# Side-chain requirements of a minibinder against a Hyphomicrobiales protein kinase

The target is a protein annotated as a kinase from the bacterial order Hyphomicrobiales, and the sequence considered here may be a single domain of it. The binding site is a largely hydrophobic helical surface, interrupted by polar and charged side chains.

Target sequence: MSLQKLARELDETARQTALMVEGVTEALEILAESPASQDASVRNAVQLIITALQGQDRIEQRCHNMALAVRQFALLPPTAPDSVYDEIWSSLTLDELRVPSLSGIAARHSHGEAELF

The binder is a 90-residue miniprotein with four helices. Helix 4 runs along the site, while helices 1 and 3 add contacts at either end.

Starting binder sequence: SSDRLRRRRLRRARRVLRRVARRLGVSDEEFDEIFEEDEEELDENLDIIVRLGIRGLRNLSYNEIAEKIDAFYEFPRGFIRVVLRIIEAA

Co-folded model of the target and the binder:
């Protein structure tokens, strides 16, 4: 039971990673298909890469917050009730880990494969 | 098995990156050199991703899980590094 939220948040992190990879791939395809002299295509590709790199920061924040939560779980007695685990999740700084309704929403509404490869 | 899933994901990553490299005019030989330089790190990061599924988590202590989570985001960093090297080579 207590590992199910952790597993879901890891799956969402993998999904966000796949979206970042897809964005970078899409930018590279634009560069590969555009004539080298097309400034607008280069600017579009650069913007897609910049947008994808913003996703990298979010991925790192998710991992840092999840590791902090798990390290707190390590300090709990084996008999700790689920409510203590819920309090630890609620103490994190990243909203999408704290608010259960935000977890996984983007994955379910994304078009195309959000797989990590 | 987790090894089979990991190998499948590594092959898929290589396939996607090779397609991009070819579109940018990077030779297969140059791509292989670029990818092989980072392949071990990508393979290790994919192992972490595969092992952090619910069945893998059951066999780990919380401290082990935290350590693997700390390493988890290295995969997207490694992937981005390979992409940037391909762009530079083009």
């Amino acid at each position: 039971m207590s590992l199910q939220k952790l597993a879901r948040e890891l799956d969402e992190t993998a999904r966000q990673t796949a979206l970042m990879v897809e964005g970078v791939t899409e930018a590279l395809e634009i560069l590969a298909e555009s004539p080298a002299s097309q400034d607008a295509s280069v600017r579009n590709a650069v913007q897609l890469i910049i947008t994808a790199l913003q996703g990298q920061d979010r991925i790192e924040q998710r991992c840092h917050n999840m590791a902090l939560a798990v390290r707190q779980f390590a300090l709990l007695p084996p008999t700790a009730p689920d409510s203590v685990y819920d309090e630890i999740w609620s103490s994190l700084t990243l909203d999408e880990l704290r608010v259960p309704s935000l977890s996984g929403i983007a994955a379910r509404h994304s078009h195309g494969e959000a797989e990590l490869f | 098995s987790s090894d089979r899933l990991r190998r499948r994901r590594l092959r898929r990553a290589r396939r996607v990156l090779r397609r991009v490299a070819r579109r940018l005019g990077v030779s297969d030989e140059e791509f292989d050199e670029i990818f092989e330089e980072d392949e071990e790190e990508l393979d290790e990061n994919l192992d972490i991703i595969v092992r952090l599924g619910i069945r893998g988590l059951r066999n780990l202590s919380y401290n082990e899980i935290a350590e693997k989570i700390d390493a988890f985001y290295e995969f997207p960093r490694g992937f981005i590094r390979v992409v940037l090297r391909i762009i530079e080579a083009a």

All structures and binding effects described here are computational predictions, with no experimental measurement behind them. Each variant carries mutations in the binder and is compared with the working design, the best sequence up to that point.

## Helix 4 and its flanking contacts

Scoring the mutation of Ile69 to Phe suggests poorer binding to the target. Ile69, on helix 4, sits among target Leu10, Cys63, Met66 and Ala67. An aromatic ring may be too bulky for this space, although the variant has no reliable pose in which to check that explanation. The starting sequence remains the working design.

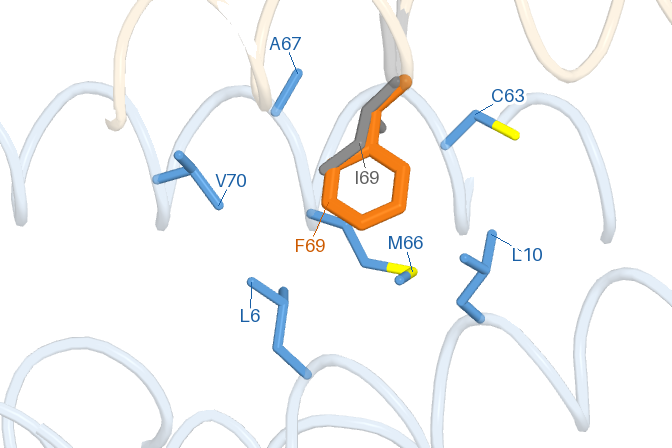
Ile69 to Phe near target Leu10, Cys63, Met66 and Ala67, with the old side chain in gray, the new one in orange and target residues in blue. Throughout, dashed lines are the polar contacts of just the one model drawn; only those that persist from model to model count as bonds in the text.

In the computational screen, Phe75 to Asn with Ile87 to Met, both on helix 4, is predicted to weaken binding. Phe75 rests against target Thr17 and Phe117, and Ile87 against target Leu28. Asparagine offers less nonpolar surface and methionine is more flexible, but the variant cannot be placed with confidence and either could be responsible.

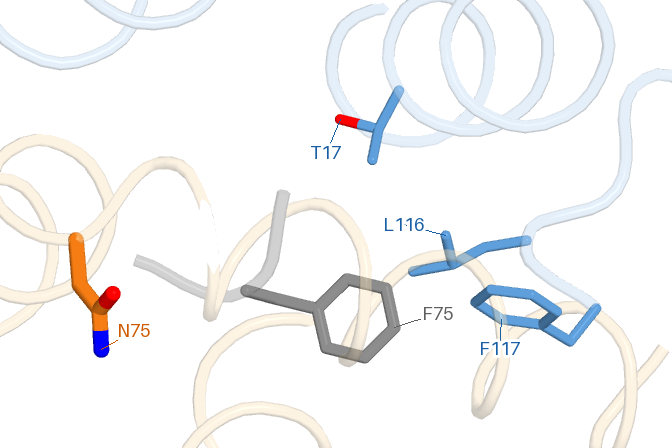
Phe75 to Asn, superimposed on the earlier design's pose, beside target Thr17, Leu116 and Phe117.

With Val20 to His on helix 1 and Ile80 to Leu on helix 4, predicted binding goes up. His20 keeps the valine's contact with target Leu28 and also reaches Glu29. Leu80 stays against target Leu53 while exchanging Met20 for Val24. Elsewhere, binder Ile87 gains target Leu31, and binder Arg19 loses its salt bridge to target Glu29. Improved packing may outweigh that loss, though the two contributions cannot be separated. Both mutations enter the working design.

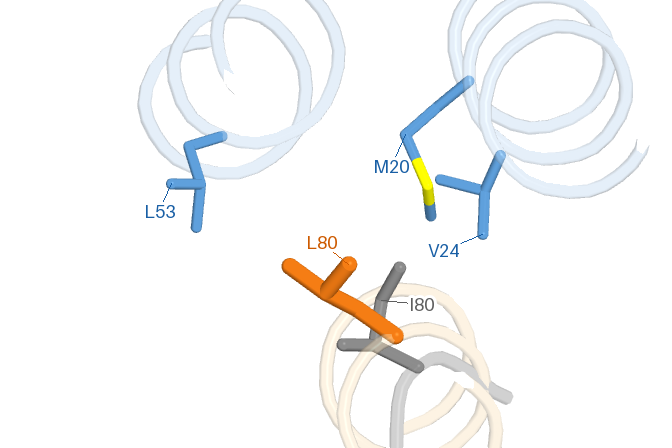
Ile80 to Leu among target Met20, Val24 and Leu53.

Evaluation of Tyr62 to Asp with Ile87 to Val suggests far poorer binding. These positions lie toward opposite ends of helix 4, where Tyr62 covers target Val70, Phe73 and Ala74, and Ile87 meets target Leu28 and Leu31. No dependable pose emerges, but placing a charge against one hydrophobic patch while withdrawing carbon from the other plausibly loosens the helix's hold.

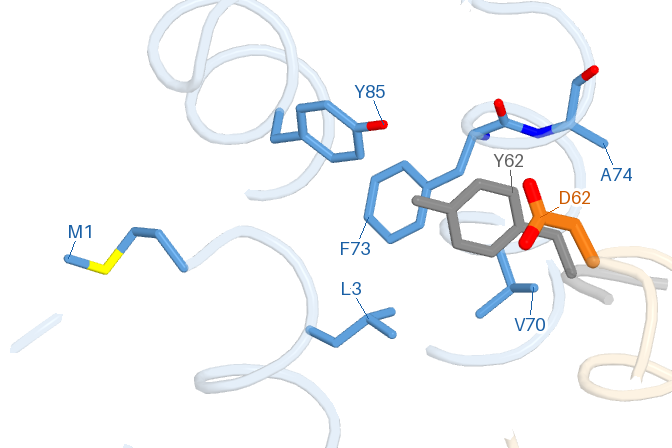
Tyr62 to Asp, with target residues including Val70, Phe73, Ala74 and Tyr85.

Leu80 to Tyr, made alone, is predicted to weaken binding. The leucine touches both Val24 and Leu53 of the target, whereas the tyrosine retains only Leu53. This part of the surface appears to suit a compact aliphatic side chain better than a long ring with a polar tip.

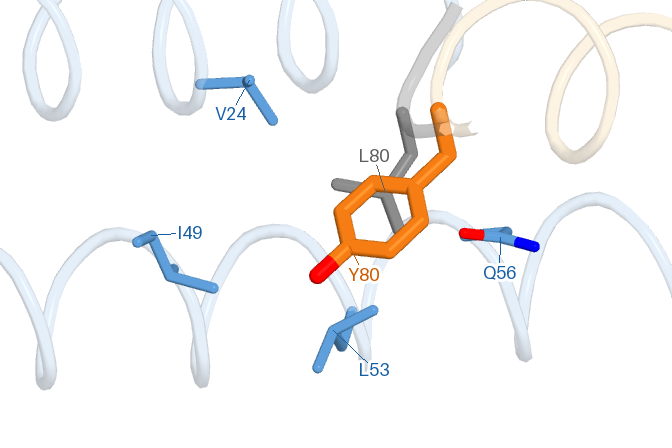
Leu80 to Tyr beside target Val24, Ile49, Leu53 and Gln56.

When Ile65 to Thr accompanies Leu80 to Tyr, modelled binding falls steeply. Ile65, also on helix 4, lies against target Val70 in the working design, and the variant's own contacts are uncertain. Since Tyr80 alone costs less, the smaller, more polar threonine probably adds a penalty, at least in this combination.

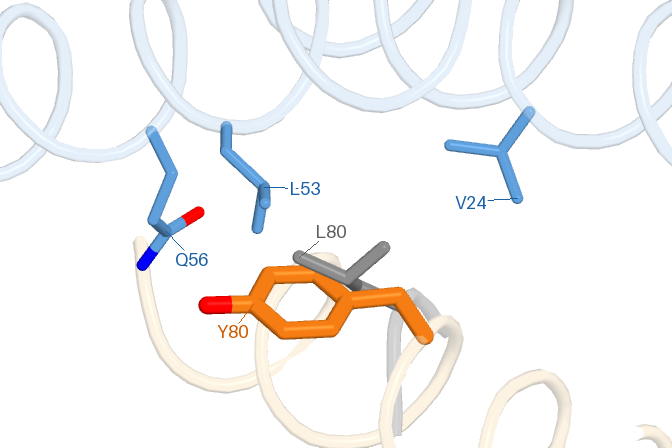
Leu80 to Tyr in the double variant, near target Val24, Leu53 and Gln56.

## Helices 1 and 3 and the middle of helix 4

The calculation for Leu24 to Arg with Phe75 to Val points to much poorer binding. Leu24, on helix 1, contacts target Leu31 and Ala32, while Phe75 now rests on target Thr17 alone. Arginine would bring a charge to a nonpolar contact, and valine has less reach and lower helix propensity than phenylalanine. Without a trustworthy pose, both explanations remain tentative.

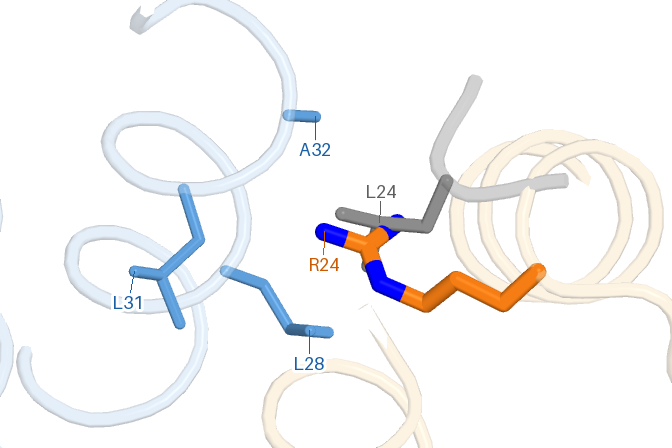
Leu24 to Arg, overlaid on the earlier design's pose, with target Leu28, Leu31 and Ala32.

Leu57 to Trp together with Phe75 to His is predicted to weaken binding greatly. From helix 3, Leu57 fits against target Leu6, Ala7 and Leu10, where an indole ring may be too large. Histidine would meanwhile make the contact with target Thr17 more polar. The modelled complex is too uncertain to distinguish these effects.

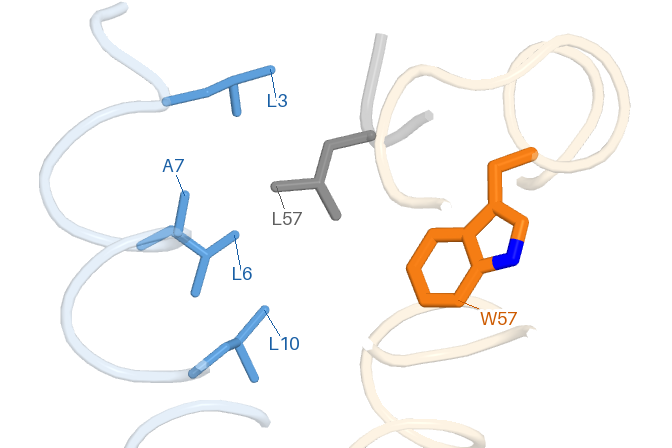
Leu57 to Trp, placed on the earlier design's pose, near target Leu3, Leu6, Ala7 and Leu10.

With Arg23 to His on helix 1, computed binding goes down. Both side chains touch target Ala32, but only arginine forms a salt bridge with target Glu33, and the shorter, mostly neutral histidine is a poor substitute for that charge. The surrounding packing also changes. Binder Val16, Leu17 and His20 gain target Thr25, Leu28 and Ala32, respectively, while binder Leu24, Leu80 and Ile87 lose target Ala32, Val24 and Leu31. The salt bridge may therefore be only part of the explanation.

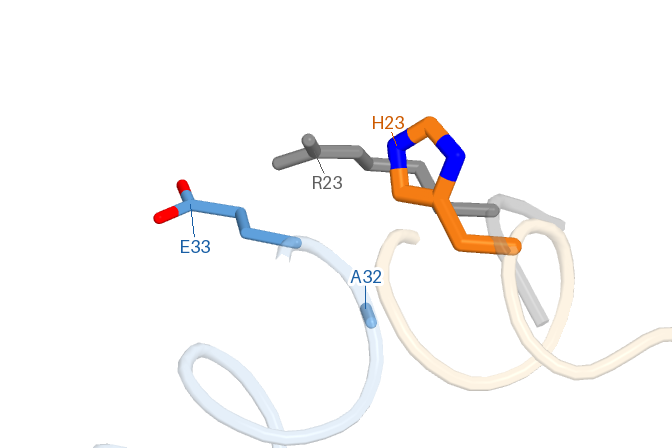
Arg23 to His next to target Ala32 and Glu33.

Scoring Leu17 to Phe with Phe75 to Glu suggests far poorer binding. Leu17, on helix 1, only grazes target Leu28, so a larger ring there might chiefly disturb the binder's own packing. Glutamate would replace the aromatic contact at target Thr17 with a charge that is costly to bury. No reliable pose is available to test either idea, and the working design still carries only the His20 and Leu80 mutations.

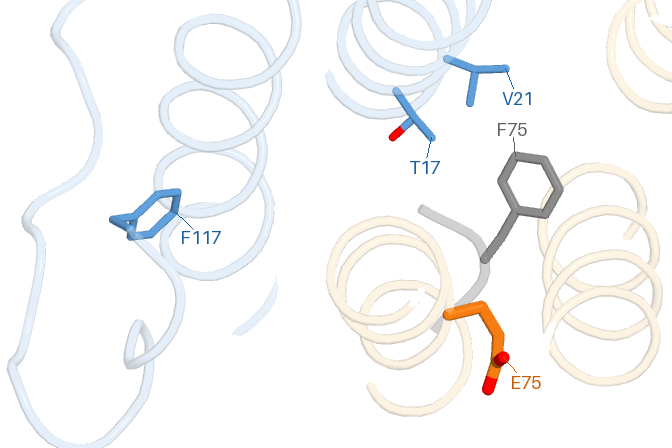
Phe75 to Glu near target Thr17, Val21 and Phe117.

## The target's C-terminal tail and the centre of the site

In the screen, Arg9 to His on helix 1 is predicted to strengthen binding greatly. Arginine makes only glancing contact with the target's terminal Phe117, whereas histidine packs against it. Farther away, binder Leu24 and Ile86 both gain contact with target Leu28. The improvement belongs to this single mutation, although it could arise from the ring contact, from better seating of the helices, or from relieving repulsion in an arginine-rich segment. His9 is carried forward.

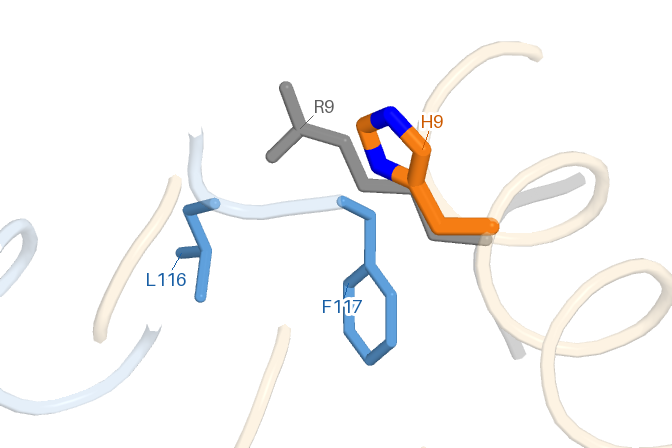
Arg9 to His beside target Leu116 and Phe117.

Predicted binding rises with Val16 to Glu on helix 1 and Pro76 to Gly on helix 4. Glu16 lies against target Thr25, which the valine scarcely reaches. Pro76 contacts target Thr17, Met20, Gln56 and Ile59, while glycine only brushes the first three, and binder Leu80 gains target Gln56. Removing a proline from within a helix may relieve enough strain to offset the lost packing, but neither mutation is tested alone. Both join the working design.

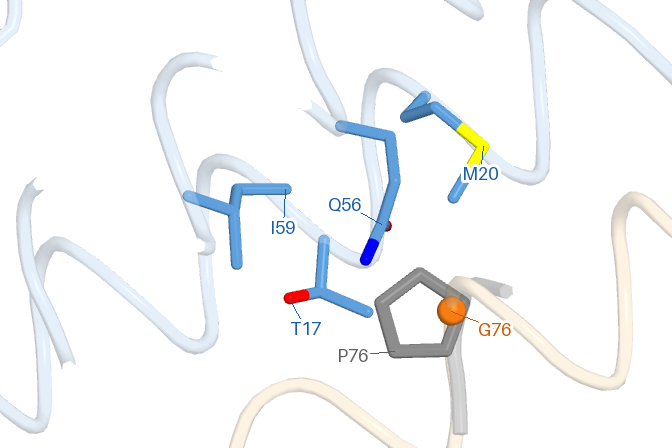
Pro76 to Gly among target Thr17, Met20, Gln56 and Ile59.

Modelling Gly76 to Leu with Phe79 to Leu, both on helix 4, suggests much poorer binding. Leu76 reaches target Ile59 and makes a backbone hydrogen bond with target Gln56. However, Phe79's packing against target Val21 and Val24 gives way to marginal contact with Met20 and Val21. The binder shifts, so that its Arg6 pairs with target Asp11 and touches Ala14, and its Arg58 meets target Leu3. Binder Glu16, Arg23 and Leu24 lose target Thr25, Ala32 and Leu28, respectively. The new contacts apparently fail to compensate for the disrupted packing.

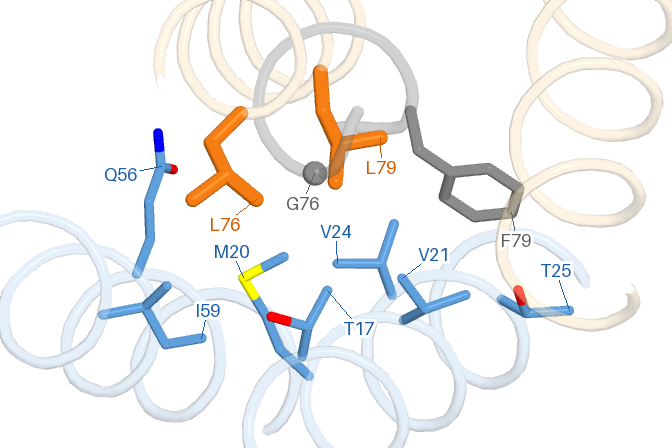
Gly76 to Leu and Phe79 to Leu, with target residues including Met20, Val21, Val24, Gln56 and Ile59.

## Polar contacts and the rim of the interface

Glu16 to Asp is predicted to leave binding about unchanged. Aspartate preserves the charge but, being one methylene shorter, has no persistent contact with target Thr25 or any other target residue. The Thr25 contact thus seems to contribute little. Glu16 stays in the working design.

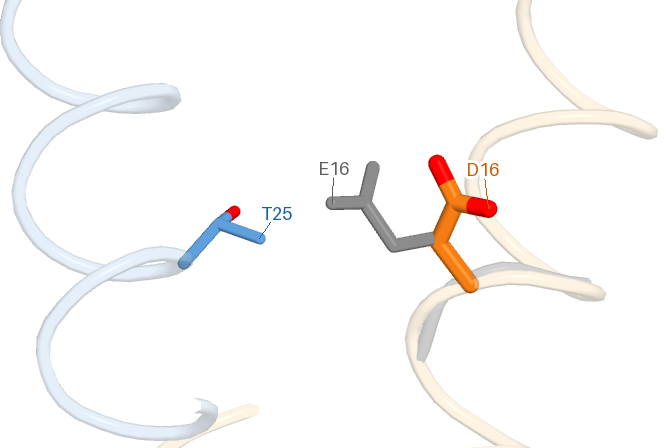
Glu16 to Asp near target Thr25.

With His9 to Leu and Arg77 to Ser, expected binding goes down. By this stage His9 has no stable target contact, and Leu9 restores packing against target Phe117. On helix 4, Ser77 trades the arginine's salt bridge to target Glu60 for a hydrogen bond to Gln56. Binder Arg12 and Phe75 also engage target Phe117, and binder Ile65 gains target Leu6. Against this, binder Asp70 loses its salt bridge to target Arg71, and binder Glu16 and Leu52 lose target Thr25 and Leu10. The missing charge pairs are a plausible cause, though neither mutation is isolated.

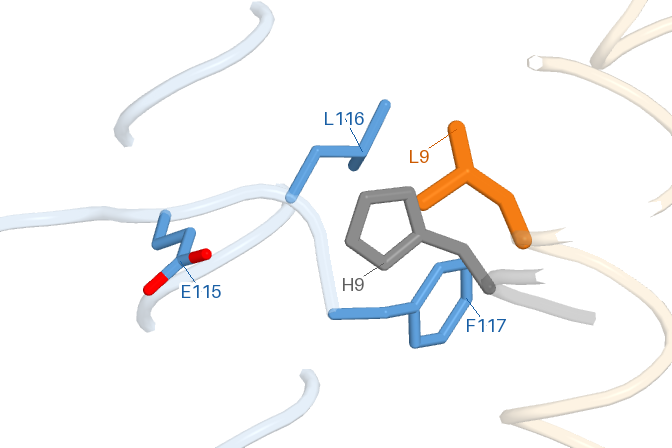
His9 to Leu beside target Glu115, Leu116 and Phe117.

Scoring Leu46 to Pro suggests far poorer binding. Leu46, on helix 2, has no consistent contact with the target and the variant yields no reliable pose, so contacts do not explain the result. Proline lacks the amide hydrogen needed for helical hydrogen bonding and may disrupt the binder's fold.

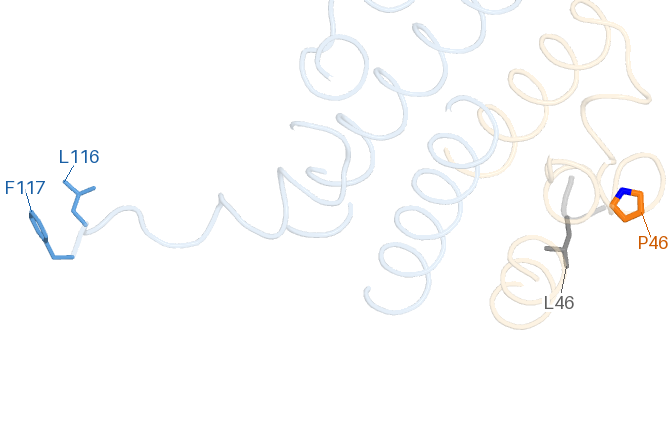
Leu46 to Pro, shown with target Leu116 and Phe117.

## The interface as a whole

The best design in the series combines Arg9 to His, Val16 to Glu, Val20 to His, Pro76 to Gly and Ile80 to Leu. It is predicted to bind far better than the starting sequence, and its interface is modelled with confidence.

Final binder sequence: SSDRLRRRHLRRARRELRRHARRLGVSDEEFDEIFEEDEEELDENLDIIVRLGIRGLRNLSYNEIAEKIDAFYEFGRGFLRVVLRIIEAA

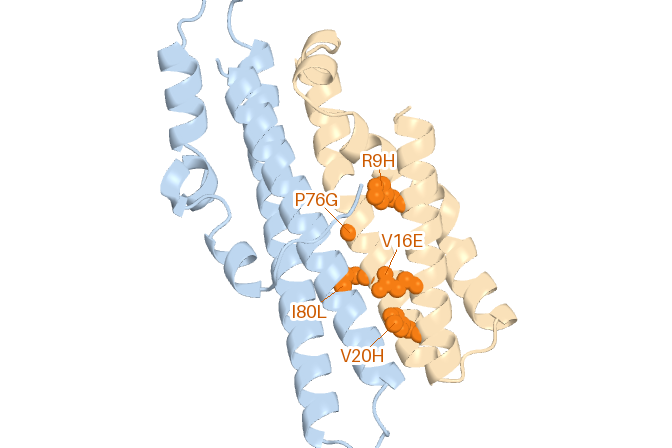
The final complex, with the target in pale blue, the binder in pale orange and side chains that differ from the start as orange spheres.

The predictions favor a long hydrophobic face on binder helix 4. Aromatic Tyr62 and aliphatic Ile65 cover the region around target Val70, while Ile69, Phe72 and Tyr73 gather around target Cys63. Farther along, binder Phe79, Leu80 and Val83 meet target Val24, and binder Ile86 and Ile87 meet target Leu28. On the flanks, binder Leu52, Ile54 and Leu57 cover the target's N-terminal residues, and binder His20 and Leu24 close around target Leu28.

The predictions also favor histidine over arginine at binder position 9, although it makes no steady contact in the final model, and glycine at 76 in combination with an acidic residue at 16. Binder Asp70 and Arg77 complement target Arg71 and Glu60. Arginine is preferred to histidine at binder position 23, even though its salt bridge is absent from the final model.

The clearest changes to avoid in the binder are phenylalanine at 69, tyrosine at 80 and proline within helix 2. The paired mutations argue, less directly, against charged or polar side chains at 24, 62, 65 and 75, added bulk at 57 or 76, and loss of the ring at 79 or the charge at 77.